The starting design is a nanobody against the bacterial cell division protein ZapA from Sphingomonadales.

Target sequence: MNDVKLSLGKRTYTLACAEGEEDHLRHLAGMVDARLAAIGADLMGQTEAKNLLIAALILADEVHEAKKATPTSSDRDDSLADLLETLAERLEKSAAKLERTSQGA

Starting nanobody: QVQLVESGGGLVQPGGSLRLSCAASGFSIRSIAMTWVRQAPGKGPEWIATILISGSTLYDDSTKGRFTISRDNAKNTLYLQMTSLKPEDTALYYCAKAASYEGSNYGGYLFYRGPGTQVTVSS

Backbone model:
């Protein structure tokens, strides 16, 4: 077990973590800290609990919206598939036209 | 390039109203939480309101009921409607977003904010 120091706003927190997980935890803490920074939390007189709650709600909303936008990958794949079919049809028509022109000689 | 530009500030009398705008470019304001912050002379920044990606809104208690955050996604613009203004609302108002960047080779996290628009409430 190693200690990792996480900087969130004006505060530093120490957590125990498995060896080798320190960089990942710092990355996650950075995502939280970016939301704290966006609301000016480290420079205000608001309580630490309120600042962290707002940051957590911002992140939770991001997760919730991401799940709605991509409940499966099929919606995005369907749009790409439609585009590819359109391109394939255009290429087939162009190839057929070239063959007909070539044979008409 | 990400850019935020606030406007709509000015001098108003107590009890007055103003609508601030924050024109965004280089990203879609629909894609990230957007925040209004103010800073009065000689004081630290103060969180006012946040509009979440979903469109839900959060407000600080001190301005709740008087200030309303909103956005127009088609114009890529964030708004703060302020009513019943008081002298203590005098401040530089700016909009902000969290950066998608996290600390890497240089450490720390960045967020973007505009230069701000001054609101002065004085009789």
């Amino acid at each position: 077990m190693n200690d990792v120091k996480l900087s969130l706003g004006k505060r530093t927190y120490t957590l125990a973590c498995a060896e080798g997980e320190e960089d990942h935890l710092r990355h996650l803490a950075g995502m939280v800290d970016a939301r704290l920074a966006a609301i000016g939390a480290d420079l205000m007189g608001q309580t630490e609990a309120k600042n962290l709650l707002i940051a957590a709600l911002i992140l939770a909303d991001e997760v919730h919206e991401a799940k709605k936008a991509t409940p499966t990958s099929s919606d995005r794949d369907d749009s790409l598939a439609d585009l590819l079919e359109t391109l394939a049809e255009r290429l087939e028509k162009s190839a057929a036209k070239l063959e007909r022109t070539s044979q008409g000689a | 390039q990400v850019q935020l530009v606030e406007s709509g500030g000015g001098l108003v009398q107590p009890g007055g109203s103003l609508r601030l705008s924050c024109a965004a470019s280089g990203f879609s304001i629909r894609s990230i939480a957007m925040t209004w912050v103010r800073q009065a002379p000689g004081k630290g920044p103060e969180w006012i309101a946040t509009i979440l990606i979903s469109g839900s809104t959060l407000y600080d208690d001190s301005t709740k009921g008087r200030f309303t955050i909103s956005r127009d996604n088609a114009k890529n613009t964030l708004y703060l409607q302020m009513t019943s203004l008081k002298p203590e609302d005098t401040a530089l108002y700016y909009c902000a977003k969290a950066a998608s960047y996290e600390g890497s080779n240089y450490g720390g996290y960045l967020f973007y904010r505009g230069p701000g628009t001054q609101v002065t409430v004085s009789s």

All structures and binding changes here are computed predictions, not measurements. Numbering is sequential along each chain, not by an antibody scheme, and residues are the nanobody's unless assigned to ZapA.

The nanobody sits on a largely helical surface. In CDR2, Ile53 and Ser54 hydrogen-bond to ZapA Asp61, while Leu52 and Leu58 cover ZapA Ile58 and Leu57. Framework Trp47 lies against a patch including ZapA Ile39 and Ile54, and Asp60 forms a salt bridge with ZapA Lys50. CDR3 reaches ZapA Gly30, Ala34 and Ala38. Each mutant is made from, and compared with, the best design so far, the incumbent.

## Mutant 1

Put simply, Thr35 to Trp with Ser54 to His is predicted to make the nanobody stick far less tightly. No reliable pose emerges. Tryptophan may crowd ZapA Ile39, where threonine packs, and histidine may disrupt serine's hydrogen bonds to ZapA Asp61. Neither is kept.

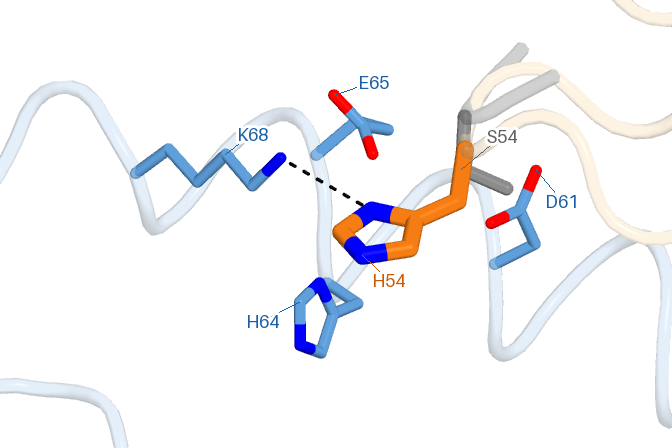
Ser54 to His near ZapA Asp61 and Glu65, with the old side chain gray, the new orange and target residues blue. Here and below, any dashes link polar atoms that lie close in one sampled model; the text counts only contacts that most of the models share.

## Mutant 2

What Leu52 to Thr with Gly108 to Lys produces is tighter predicted binding. Thr52 gives up leucine's packing against ZapA Ile58 but hydrogen-bonds to ZapA Asp61, while position 108 makes no steady contact either way. Elsewhere, Phe111 replaces Thr35 against ZapA Ile39, and Ile53 and Tyr109 lose hydrogen bonds. The credit cannot be divided, and both mutations carry forward.

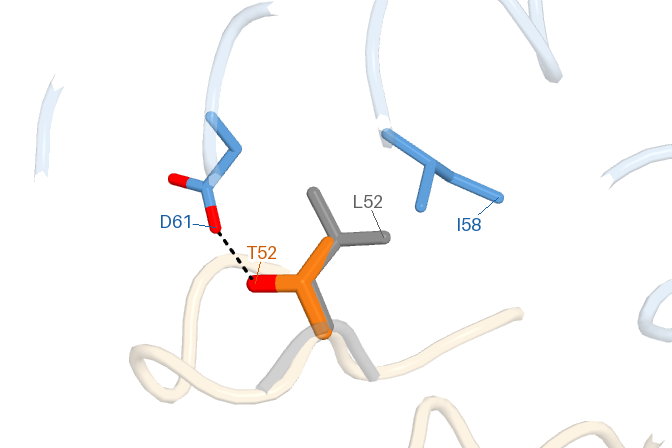
Leu52 to Thr beside ZapA Ile58 and Asp61.

## Mutant 3

In brief, the prediction for Ser56 to Pro with Ala98 to Leu is far worse. The nanobody cannot be placed confidently. Proline removes a hydroxyl at a position that hydrogen-bonds to ZapA Asp61, and leucine may fit poorly where alanine meets ZapA Ala37 and Ala38. The incumbent stands.

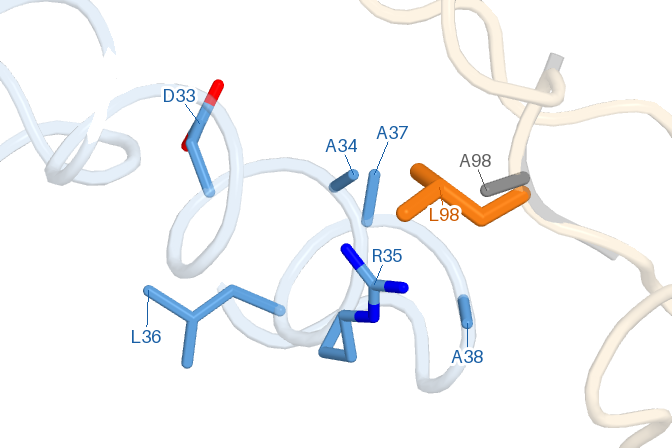
Ala98 to Leu, overlaid on the incumbent's pose near ZapA Ala37 and Ala38.

## Mutant 4

Ala98 to Pro seems to enhance predicted affinity. Where alanine touches ZapA Ala37 and Ala38, proline rests against ZapA Ala34, Arg35 and Ala38. The pose shifts, bringing Thr35 and Val37 onto ZapA Ile39. The compact ring plausibly suits this shallow helix face and stiffens CDR3. Pro98 joins the incumbent.

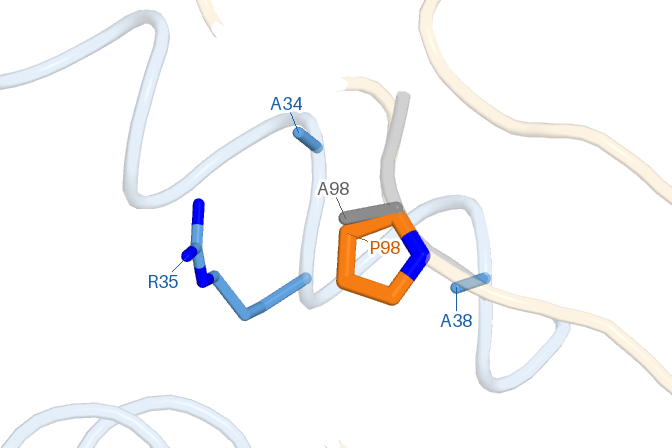
Ala98 to Pro beside ZapA Ala34, Arg35 and Ala38.

## Mutant 5

If the nanobody acquires Ser28 to Thr and Leu110 to Pro, the complex is expected to be about as stable as before. Position 28 stays off the interface. Leu110 covers ZapA Asp33, Ala34 and Ala37, whereas proline only grazes that Ala34 in a shifted pose, suggesting this packing is dispensable. Neither is kept.

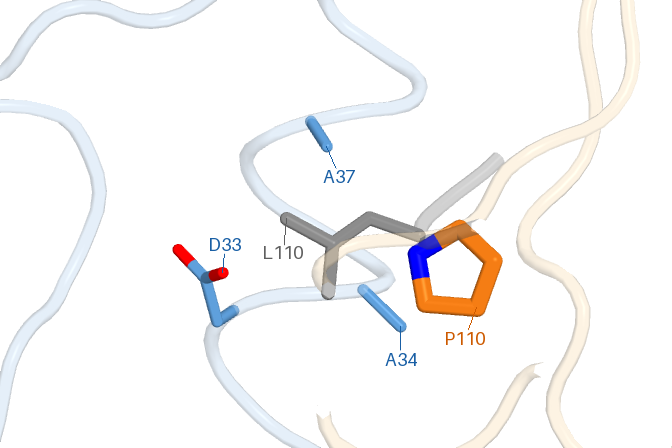
Leu110 to Pro near ZapA Asp33, Ala34 and Ala37.

## Mutant 6

Put simply, Ser31 to Asn makes the modelled nanobody hold far less tightly. Neither residue contacts ZapA steadily, although the pose shifts and Leu58 leaves ZapA Leu57. The contacts do not explain so large a loss. Ser31 stays.

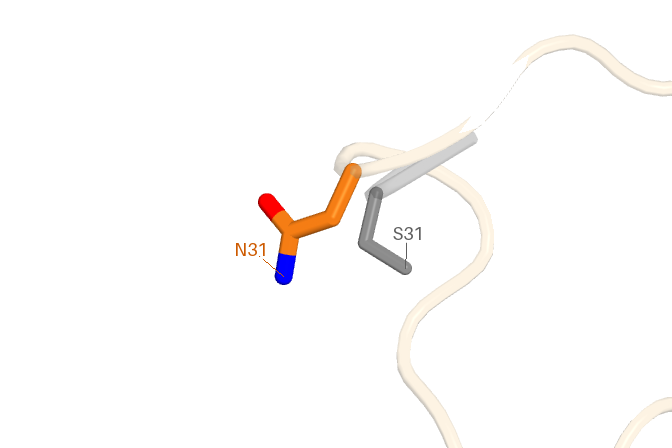
Ser31 to Asn, with no ZapA residue close enough to draw.

## Mutant 7

Pro98 to Ala with Tyr109 to Gly produces much weaker predicted binding. Position 98 loses ZapA Ala38, the pose shifts, and Leu110 leaves ZapA Asp33 and Ala37. Position 109 has no steady contact before or after, but removing a proline while adding a glycine may loosen CDR3. Both are dropped.

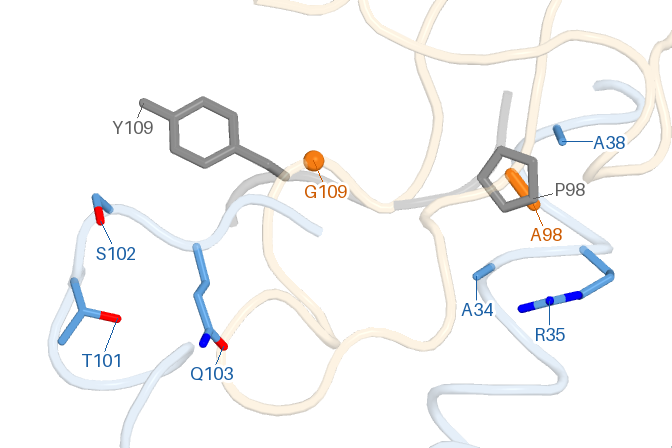
Pro98 to Ala and Tyr109 to Gly, with ZapA Ala34, Arg35 and Ala38.

## Mutant 8

In a word, the prediction for Pro98 to Arg is worse. Arginine still meets ZapA Ala34 and Ala38 but brings positive charge close to ZapA Arg35, and the pose shifts. Repulsion and loss of the rigid ring are both plausible causes. Pro98 stays.

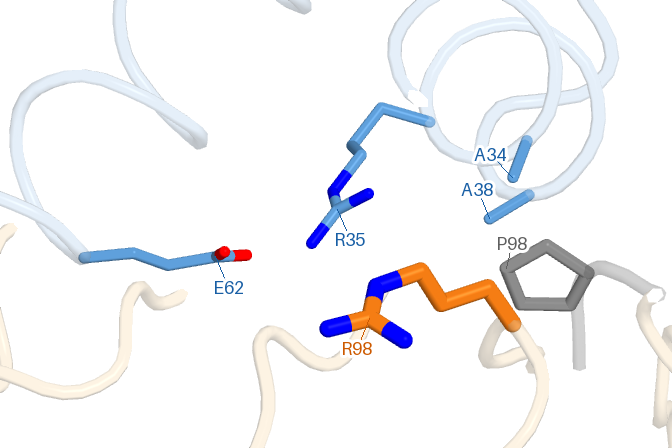
Pro98 to Arg near ZapA Ala34, Arg35 and Ala38.

## Mutant 9

Thr52 to Leu with Tyr101 to Asp appears to enhance computed affinity. Leu52 trades the hydrogen bond to ZapA Asp61 for renewed packing against ZapA Ile58. Position 101 leaves ZapA His27 to touch ZapA Met31 and form a salt bridge with ZapA Arg35, which may offset the like charge of nearby ZapA Glu62. Either mutation could be responsible, and both carry forward.

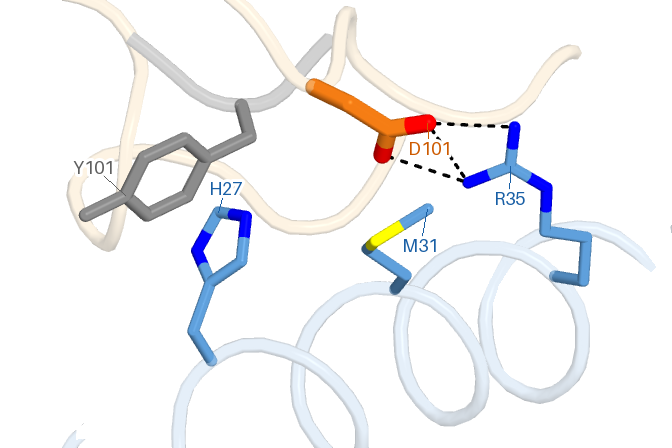
Tyr101 to Asp among ZapA His27, Met31 and Arg35.

## Mutant 10

With Tyr106 to Gln, the complex is predicted to be about as stable as before. Glutamine loses the ring's contact with ZapA His27, and Asp101 slips off ZapA Met31, so both contacts appear to contribute little. The incumbent stands.

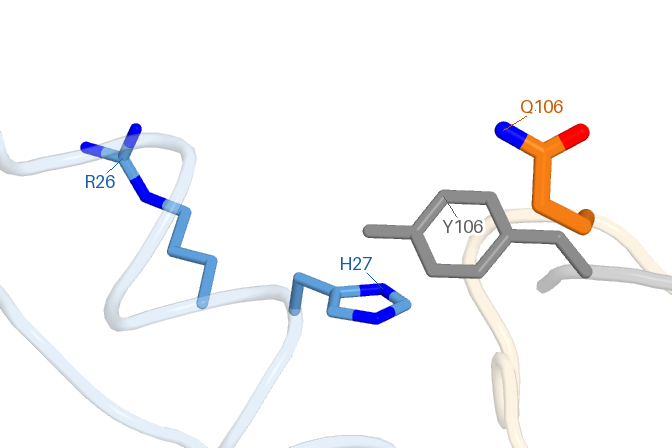
Tyr106 to Gln near ZapA Arg26 and His27.

## Mutant 11

Simply put, Ala99 to Pro with Tyr106 to Ser greatly loosens the predicted grip. Proline rests on ZapA Ala34, which alanine only brushes, and position 106 loses ZapA His27. Farther off, Ser54 loses a hydrogen bond to ZapA Asp61 and Trp47 leaves ZapA Lys50, suggesting that the disturbance spreads beyond CDR3. Both mutations are dropped.

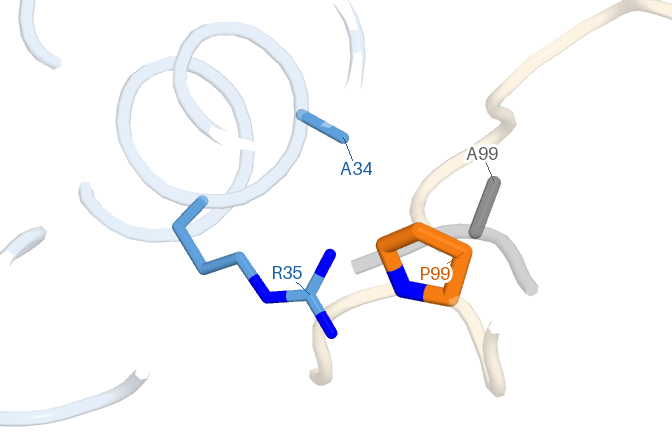
Ala99 to Pro beside ZapA Ala34 and Arg35.

## Mutant 12

What Ile32 to Val with Leu58 to Pro produces is essentially unaltered predicted binding. Position 32 loses a glancing contact with ZapA Glu62, and position 58 no longer covers ZapA Leu57. Neither contact seems essential, and the incumbent remains.

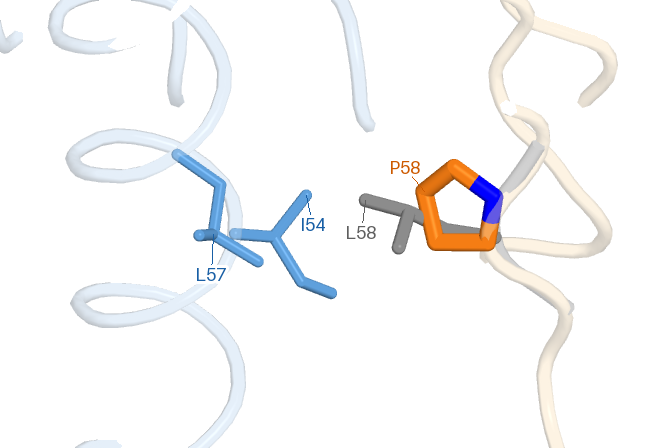
Leu58 to Pro near ZapA Ile54 and Leu57.

## Mutant 13

The computed verdict on Thr50 to Gly is, in a word, worse. Threonine's packing against ZapA Ile58 disappears, although Thr35 gains a hydrogen bond to the backbone of ZapA Ala38. Having no side chain here may leave a cavity or make the strand too flexible. Thr50 stays.

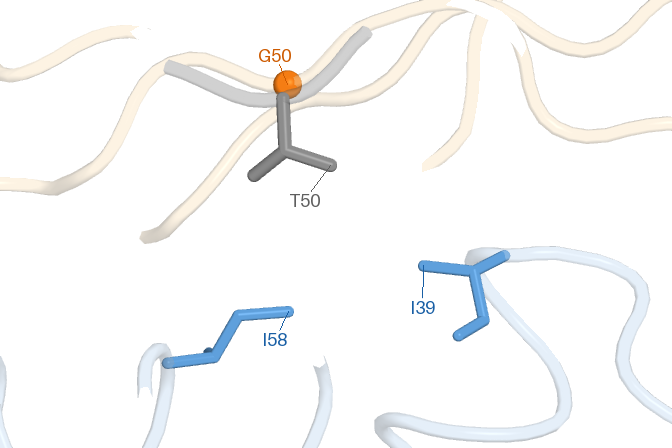
Thr50 to Gly near ZapA Ile39 and Ile58.

## Mutant 14

Asp101 to Tyr with Phe111 to Asp seems to diminish predicted affinity. Tyrosine gives up the salt bridge to ZapA Arg35 and only skims ZapA His27. Asp111 loses the phenyl ring's packing against ZapA Ala37 and Ala38, a nonpolar patch that probably suits a charge poorly. The effects cannot be separated, and neither mutation is kept.

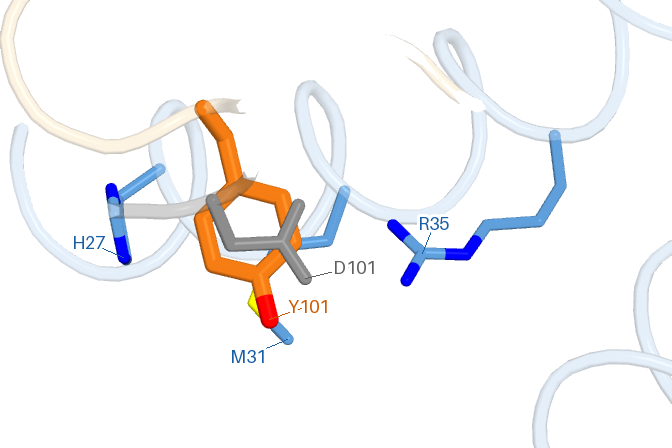
Asp101 to Tyr among ZapA His27, Met31 and Arg35.

## Mutant 15

If the nanobody acquires Thr50 to Asp and Leu58 to His, the complex is expected to be far less stable. The original residues meet ZapA Ile58 and Leu57, while the mutant has no dependable pose. Burying a carboxylate against this hydrophobic surface is a plausible cost, though histidine may contribute. The incumbent stands.

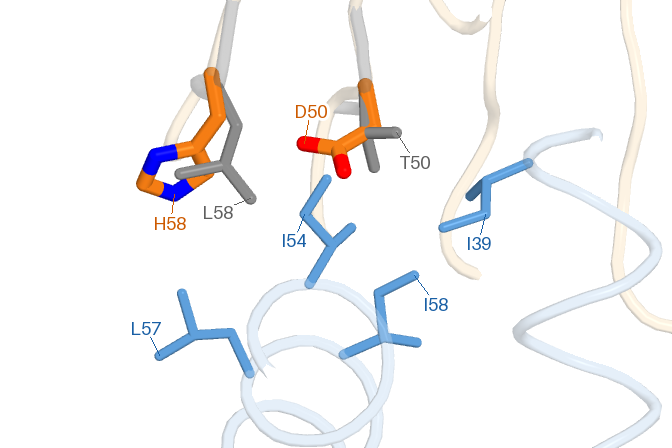
Thr50 to Asp and Leu58 to His, overlaid on the incumbent's pose near ZapA Leu57 and Ile58.

## Mutant 16

Put simply, Thr35 to Met with Asp101 to Ile is predicted to make the nanobody stick far less tightly. Methionine keeps the contact with ZapA Ile39 and adds ZapA Ala38, while isoleucine forfeits the salt bridge to ZapA Arg35. The pose shifts and Leu110 loses packing, perhaps through added bulk, lost charge or both. Neither is kept.

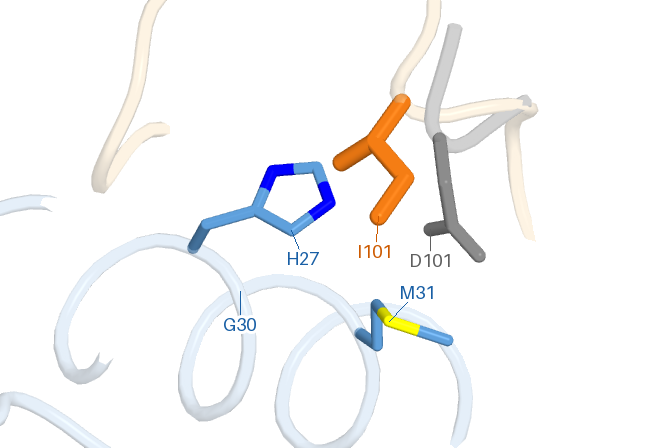
Asp101 to Ile near ZapA His27, Gly30 and Met31.

## Mutant 17

Leu52 to His with Leu110 to Val yields much weaker modelled binding. No trustworthy pose is available to explain it. The more polar histidine may replace leucine poorly against ZapA Ile58, and the shorter valine may fall short of ZapA Asp33, Ala34 and Ala37. Both leucines stay.

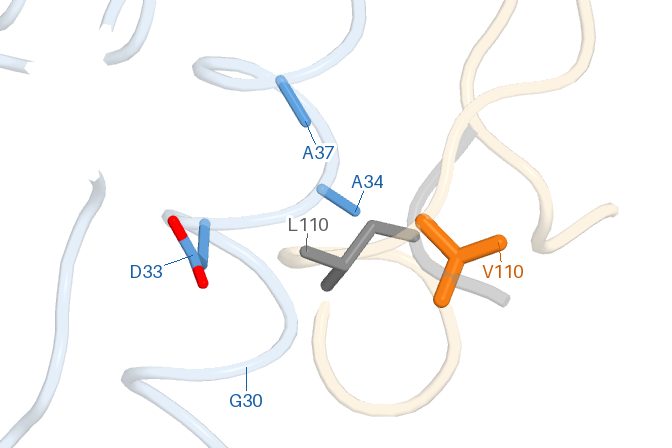
Leu110 to Val, overlaid on the incumbent's pose near ZapA Asp33, Ala34 and Ala37.

## Mutant 18

In a word, the prediction for Thr50 to Ser with Tyr106 to Lys is neutral. Position 50 leaves ZapA Ile58 and just brushes ZapA Ile39, and position 106 loses ZapA His27. The Asp101 salt bridge also disappears, suggesting that it is not indispensable. The incumbent is retained.

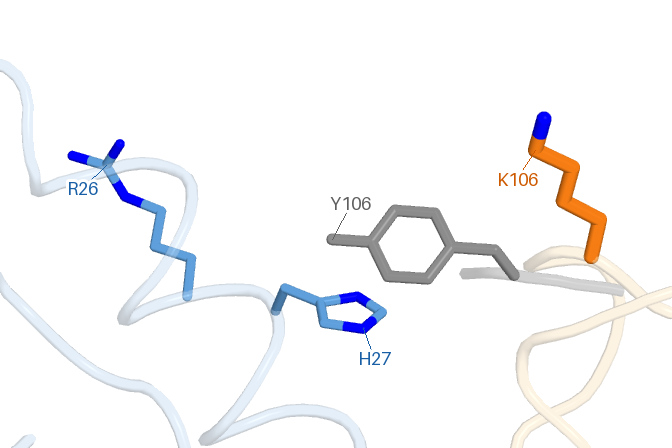
Tyr106 to Lys near ZapA Arg26 and His27.

## The best design and what ZapA wants

Mutant 9 ranks highest, with a confidently modelled interface and far better predicted binding than the start. Its net mutations are Ala98 to Pro, Tyr101 to Asp and Gly108 to Lys, and only the first is tested alone.

Final nanobody: QVQLVESGGGLVQPGGSLRLSCAASGFSIRSIAMTWVRQAPGKGPEWIATILISGSTLYDDSTKGRFTISRDNAKNTLYLQMTSLKPEDTALYYCAKPASDEGSNYGKYLFYRGPGTQVTVSS

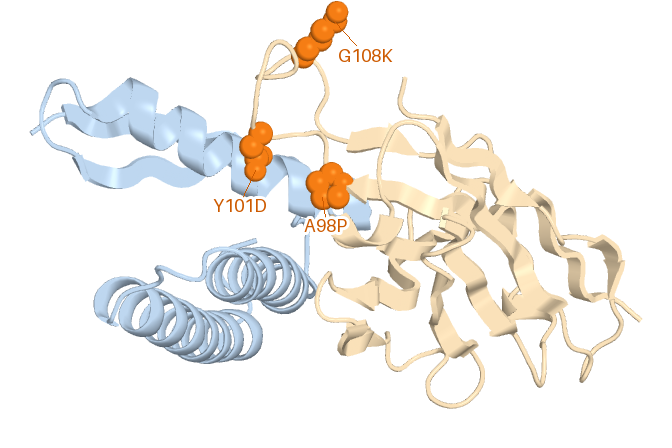
The final complex, with ZapA pale blue, the nanobody pale orange and side chains that differ from the start as orange spheres.

The predictions favor nonpolar cover for ZapA Ile39, Ile54 and Ile58, supplied by Ala33, Val37, Trp47 and Leu52, although threonine also serves at 52 in an improved mutant. Small side chains appear to suit this core: threonine at 35, and threonine or serine at 50. Alongside it, the best design keeps hydrogen bonds from Ile53 and Ser54 to ZapA Asp61 and pairs Asp60 with ZapA Lys50.

In CDR3, the clearest preference is compact, rigid Pro98 against ZapA Ala34, Arg35 and Ala38. More tentatively, the predictions favor acidic Asp101 near ZapA Arg35 and hydrophobic Phe111 over ZapA Ala37 and Ala38. Positions 58, 106 and 110 tolerate some substitutions.

The predictions disfavor arginine at 98, glycine at 50 and asparagine at 31, even though the last makes no steady contact. Paired mutations also suggest avoiding bulk at 35 and 54, negative charge at 50 and 111, and added flexibility in CDR3.